# Mutating a minibinder against the bS18 alanine N-acetyltransferase

The target is [ribosomal protein bS18]-alanine N-acetyltransferase, which acetylates the amino terminus of bS18. The site spans strands bearing acidic, basic and hydrophobic side chains, with neighbouring loops and a helix.

Target sequence: MSATVTLRLATASDLDAIDALETATFPSDAWSREAIASELASAHTHYLVAVDETDAVLGYAGLLAPRGSGQGDIQTIAVAEHARRRGIGATLLDTLLAEARARDAREVFLEVRADNPGAEALYVTRGFERIAVRPAYYQPDGVDAVVMKAELT

Starting 87-residue binder: GEISEKEREKMERLAGLFKKQGKPSAEIIEELANEAKSLKEFALKAVEAMKDKLDETTRKRIENYAPFLDDDAIFNQMERLIRLLPR

All structures and binding outcomes here are computed, so experiments might disagree. Each mutant is made from the best design so far, called the incumbent, which only an improvement replaces.

## Phe68→Tyr and Leu84→Val

What do an added hydroxyl and a shorter loop side chain do? Predicted binding hardly changes. Binder Tyr68 adds hydrogen bonds to target Gly68 and His44 and packing against Pro66, without evident net benefit. Valine keeps leucine's contact with target Tyr137.

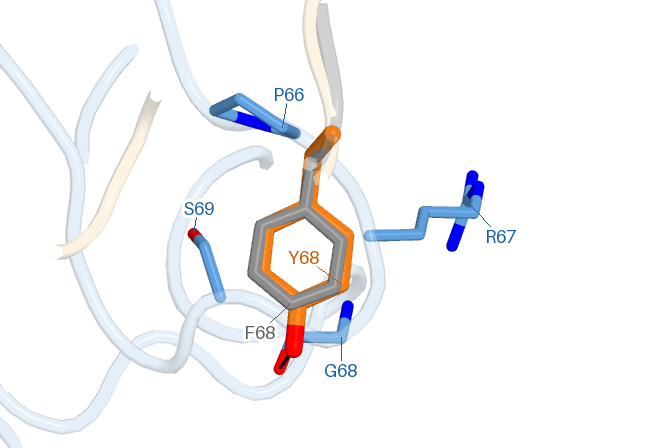
Phe68→Tyr, old side chain gray and new orange, beside target Pro66, Gly68 and Ser69 in blue. Only one of the repeated predictions is pictured each time, with dashes for its possible hydrogen bonds; the discussion ignores those that don't recur across predictions.

## Ile62→Leu and Phe68→Tyr

How does that tyrosine fare with another partner? The modelled interaction gets stronger, and both mutations are kept. Tyrosine again bonds to the target's Gly68 backbone, while binder Leu81 and Leu85 gain contacts with target Tyr137. Neither residue at 62 steadily touches the target, so any contribution is presumably indirect; neither mutation is isolated.

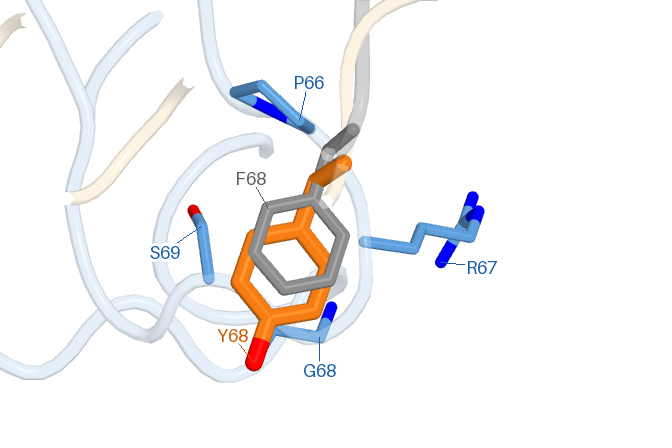
Phe68→Tyr beside target Pro66 through Ser69.

## Tyr68→Phe and Arg80→Ala

What follows removing a hydroxyl and a positive charge? This is predicted to diminish binding. Alanine still touches target Trp31 but loses arginine's salt bridges to Asp73 and Glu111. Phenylalanine cannot donate the hydrogen bond to target Gly68. Either loss could contribute.

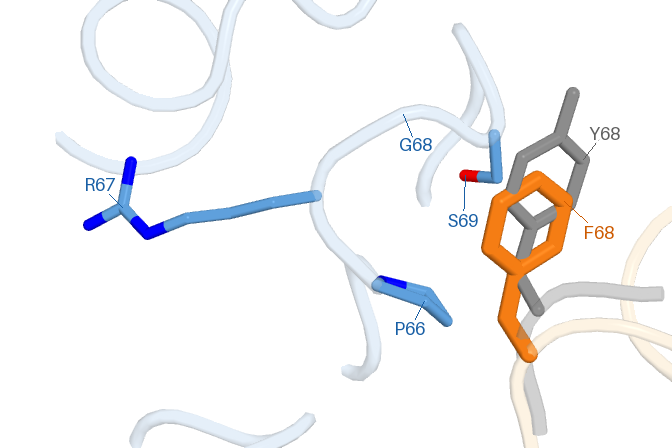
Tyr68→Phe near target Pro66, Gly68 and Ser69.

## Arg61→Met

How does methionine compare with this helical arginine? The modelled interaction gets much weaker. Arginine forms salt bridges with target Asp73 and Glu111 and rests against Phe109. Methionine retains the Phe109 packing but is uncharged, suggesting that packing alone is insufficient. Binder Tyr65 also loses a hydrogen bond to target Asp73.

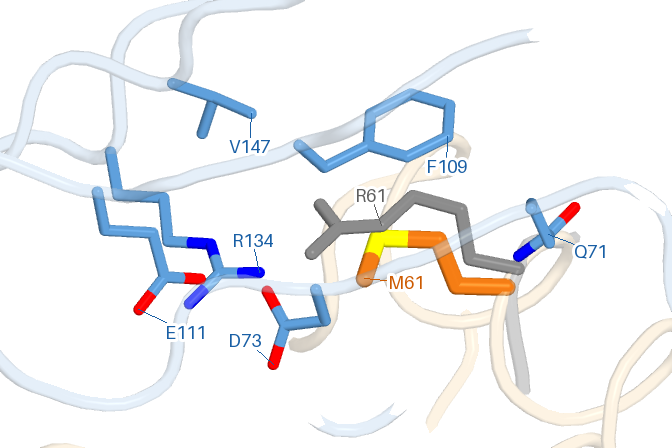
Arg61→Met among target Asp73, Phe109 and Glu111.

## Thr58→Arg and Gln77→Tyr

What do two larger helical residues bring? Computed binding stays about level. Position 58 trades a hydrogen bond to target Arg134 for a salt bridge to Glu111. Tyrosine keeps glutamine's contact with target Leu64 but loses its hydrogen bonds to Glu39 and Gln75. Gains and losses may cancel.

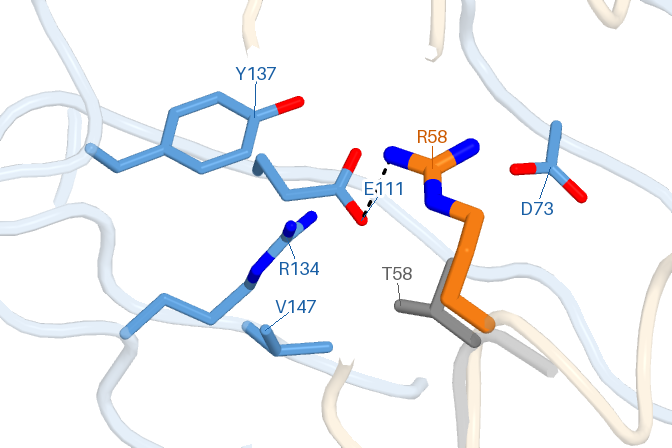
Thr58→Arg near target Glu111 and Arg134.

## Arg61→Trp

What happens with an aromatic ring at 61? Predicted binding falls sharply. The mutant cannot be placed reliably, leaving its contacts unknown. Bulky, neutral tryptophan is plausibly a poor replacement for arginine against the target's acids.

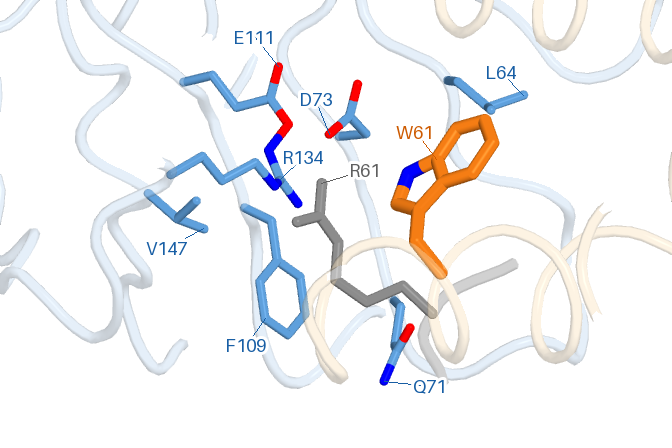
Arg61→Trp with target Asp73, Phe109 and Glu111.

## Leu69→Ile and Leu84→Lys

Does replacing these loop leucines matter? The modelled interaction is essentially unchanged. Isoleucine preserves packing against target His44 and Pro66. Lysine still meets target Asp29 and Tyr137, though not Tyr138, its hydrocarbon stem perhaps standing in for leucine.

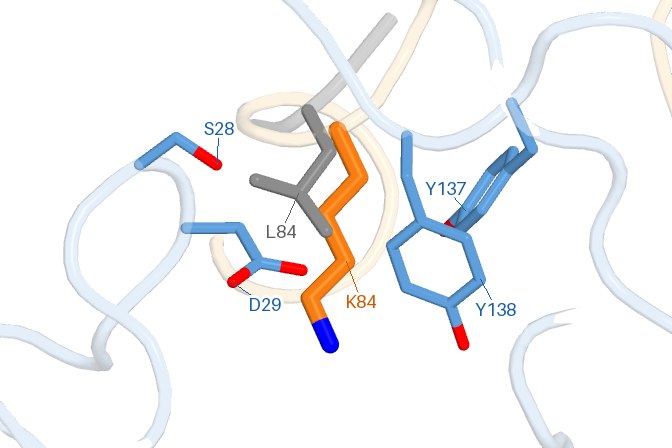
Leu84→Lys beside target Asp29, Tyr137 and Tyr138.

## Tyr65→Ser and Tyr68→Arg

What comes of exchanging both tyrosines? The modelled interaction weakens. Binder Tyr65 lies across target residues including Leu64, Pro66 and Gln71 and hydrogen-bonds to Asp73; serine only grazes this surface. Arginine preserves the contacts at 68, making position 65 the likelier cause.

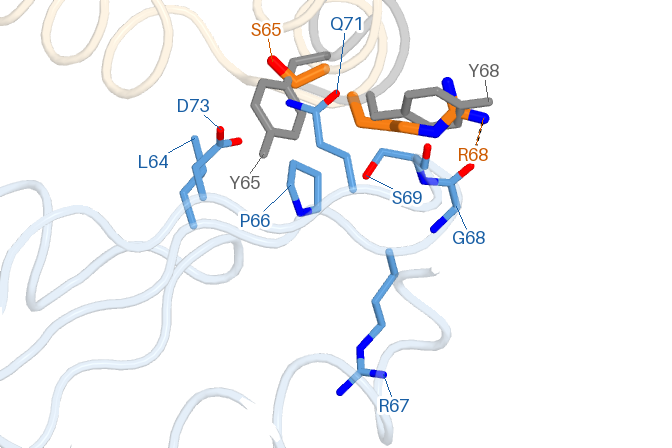
Tyr65→Ser and Tyr68→Arg with target Pro66, Gly68, Gln71 and Asp73.

## Asp55→Gly and Tyr68→Phe

What if both loops shed polar groups? Predicted binding holds roughly steady. Glycine gives up aspartate's salt bridge to target Arg134, and phenylalanine drops the hydrogen bond to target Gly68. These interactions look dispensable, although a new backbone hydrogen bond between binder Leu54 and target Arg134 may compensate.

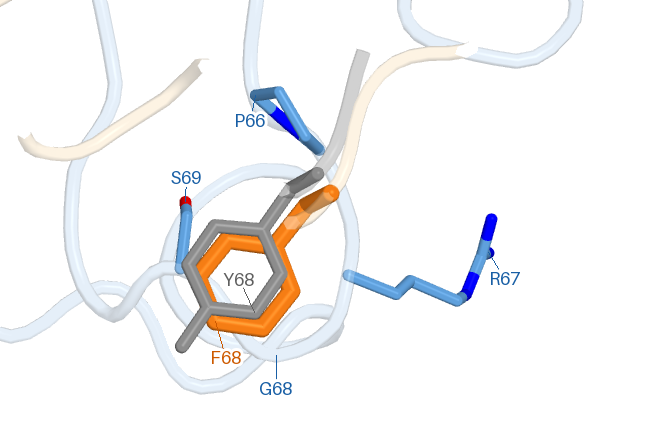
Tyr68→Phe alongside target Pro66 through Ser69.

## Leu54→Asp and Arg61→Met

How does methionine fare alongside a new acid? The pair is predicted to diminish binding greatly. Leucine only brushes target Arg134, and no dependable arrangement emerges to show whether aspartate pairs with it. Methionine's effect alone could account for the decline.

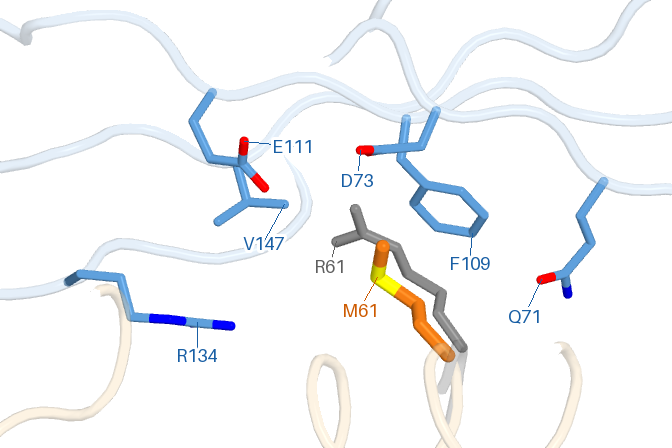
Arg61→Met near target Asp73, Glu111 and Arg134.

## Arg61→Lys

Is one positive side chain equivalent to another? No, the modelled interaction gets weaker. Lysine keeps the salt bridges to target Asp73 and Glu111 but loses the Gln71 contacts, and binder Tyr65 loses a hydrogen bond. The milder decline than with methionine suggests that charge matters, with arginine's reach and flat guanidinium group adding more.

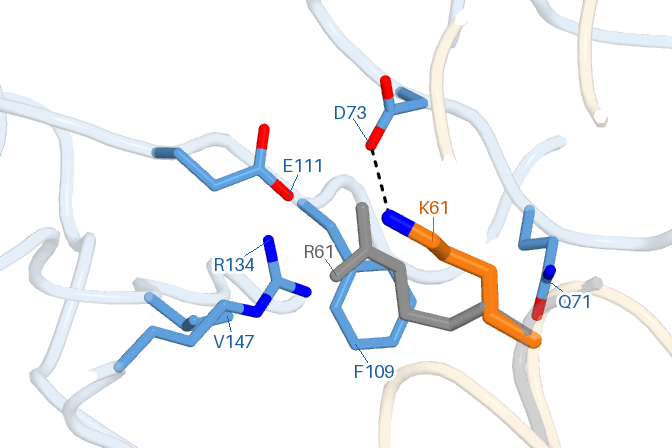
Arg61→Lys among target Gln71, Asp73 and Glu111.

## Arg61→Lys and Arg80→Ala

And if both arginines change together? Expected binding drops steeply. Lysine still pairs with target Asp73 and Glu111, but alanine abandons them, keeping only target Trp31. Since lysine alone costs less, binder Arg80 probably helps balance these acids.

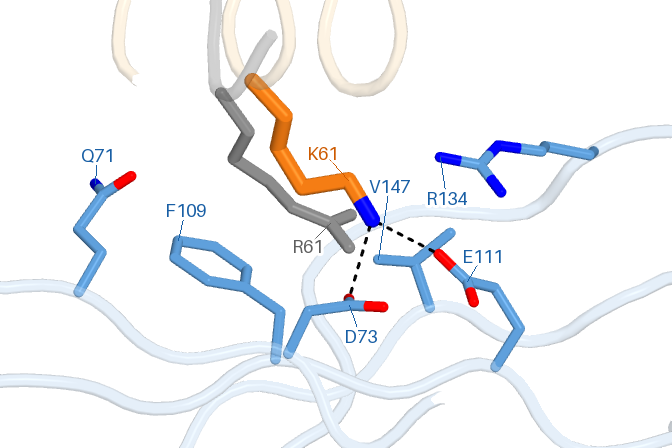
Arg61→Lys beside target Asp73, Phe109 and Glu111.

## Tyr65→Thr and Tyr68→Glu

How do threonine and glutamate serve in the tyrosines' places? The modelled interaction becomes far weaker. Without a trustworthy placement, the new contacts are unknown. Losing aromatic packing around target Pro66 is a plausible cause, but the added negative charge could also contribute.

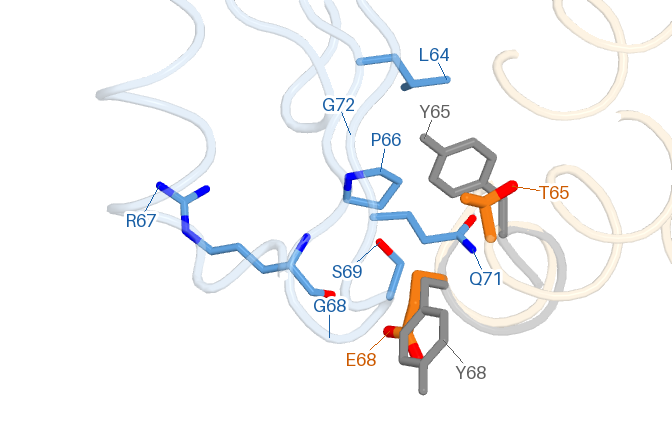
Tyr65→Thr and Tyr68→Glu near target Leu64, Pro66 and Gly68.

## Ala73→Ile

What does extra bulk at 73 do? It leaves predicted binding much the same. Alanine has no lasting target contact, whereas isoleucine reaches target Glu39 and Ser42. Contacts lost elsewhere, with target Gln75 and Tyr137, may offset that packing.

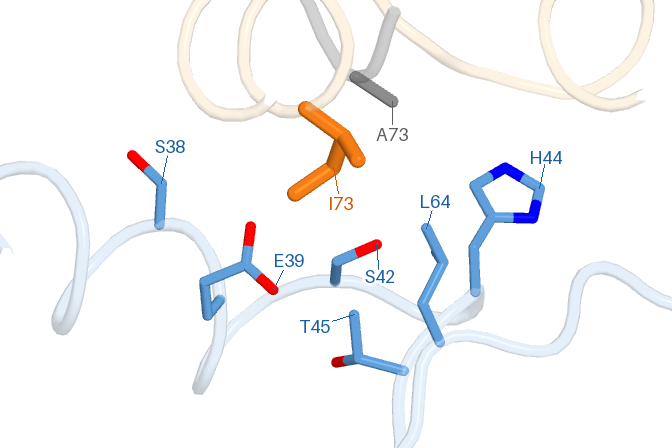
Ala73→Ile beside target Glu39 and Ser42.

## Leu81→Lys

How does a charge fare in place of this helical leucine? It is predicted to boost binding, and the mutant becomes the incumbent. Lysine keeps the backbone hydrogen bond to target Tyr137 and adds a salt bridge to Glu111. That attraction apparently outweighs repulsion from nearby target Arg134.

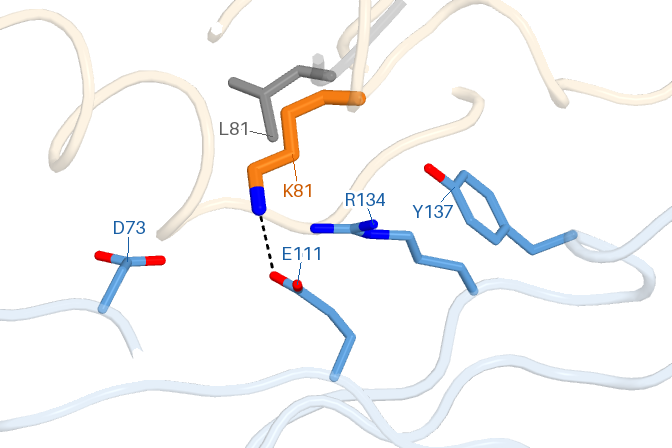
Leu81→Lys with target Glu111, Arg134 and Tyr137.

## Gln77→Met and Lys81→Glu

What follows reversing that charge while removing an amide? Computed binding weakens. Glutamate pairs with target Arg134 instead of Glu111 and loses the bond to Tyr137. Methionine forfeits glutamine's hydrogen bonds to target Glu39 and Gln75, along with its Leu64 packing. Either mutation could be responsible.

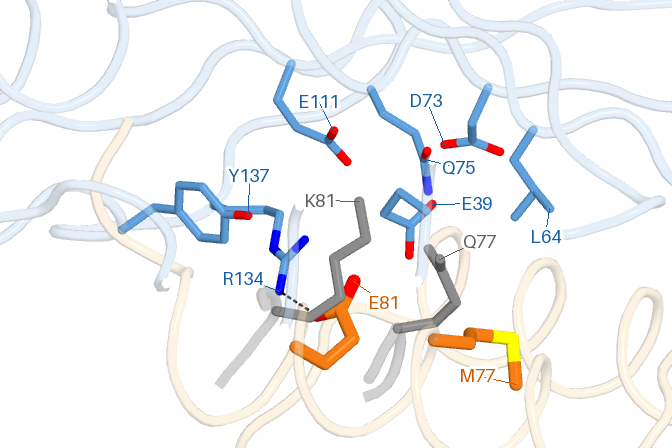
Gln77→Met and Lys81→Glu among target Glu39, Gln75, Glu111 and Arg134.

## Ile74→Leu and Leu84→Val

Do two conservative hydrophobic swaps register? The modelled interaction strengthens, and both are carried forward. Unlike isoleucine, binder Leu74 settles against target His44, Leu64 and Pro66. Valine leaves target Asp29, keeps Tyr137 and gains Arg134 and Pro135, including a backbone hydrogen bond to Arg134. Valine's earlier appearance in a neutral pair hints that leucine matters, without proving it.

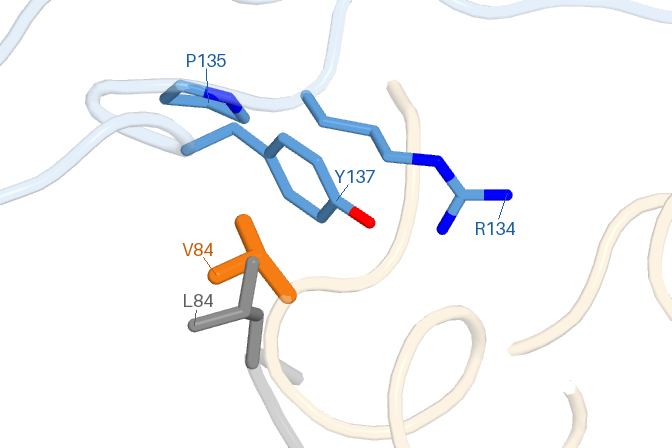
Leu84→Val by target Arg134, Pro135 and Tyr137, with the old binder overlaid on the new pose.

## Gln77→His

How does a polar ring compare with an amide? Histidine is predicted to diminish binding severely. It touches target Leu64 and Asp73 but lacks glutamine's hydrogen bonds to Asp73 and Gln75, and the binder shifts. Tyrosine loses glutamine's bonds in an earlier neutral pair, so the penalty may depend on histidine itself or on the surrounding mutations.

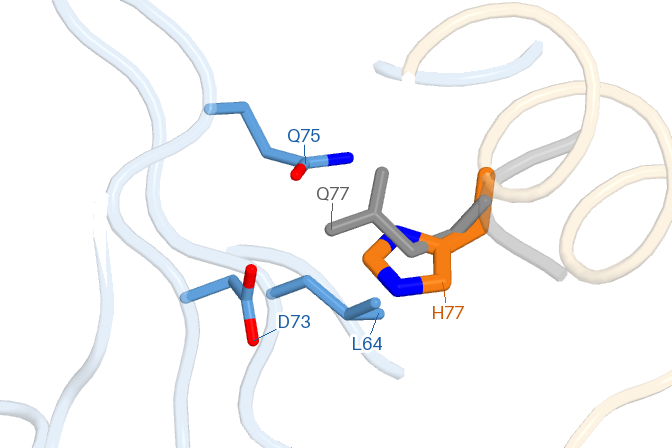
Gln77→His near target Leu64, Asp73 and Gln75.

## Ile62→Leu, Phe68→Tyr, Ile74→Leu, Leu81→Lys and Leu84→Val

The best design carries these five mutations, and its confidently modelled interaction is far stronger than the starting design's.

Final sequence: GEISEKEREKMERLAGLFKKQGKPSAEIIEELANEAKSLKEFALKAVEAMKDKLDETTRKRLENYAPYLDDDALFNQMERKIRVLPR

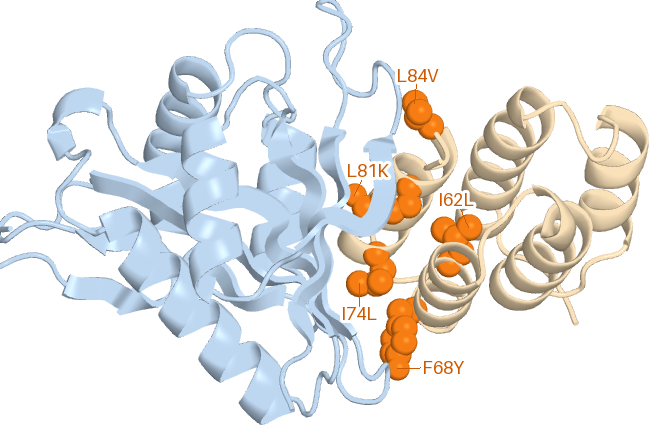
The final complex, target pale blue and binder pale orange, with mutated side chains as orange spheres.

## What this target wants

The predictions favor positive charge facing target Asp73 and Glu111: above all arginine at binder position 61, supported by lysine at 81. Binder Arg80 also appears worth keeping, though it ends up paired with target Glu39.

Around these charges, they favor a binder with Tyr65 hydrogen-bonding to target Asp73 and Gln77 bonding to target Asp73 and Gln75. Hydrophobic Leu74 and Val84 are favored together, the first against target His44, Leu64 and Pro66, the second around target Pro135. Binder positions 55, 69 and 73 appear more tolerant, and 68 accepts phenylalanine or tyrosine.

The predictions argue against replacing binder Arg61, even with lysine, and against histidine at 77. Paired mutations also cast doubt on small residues at 65 or 80 and an acid at 81.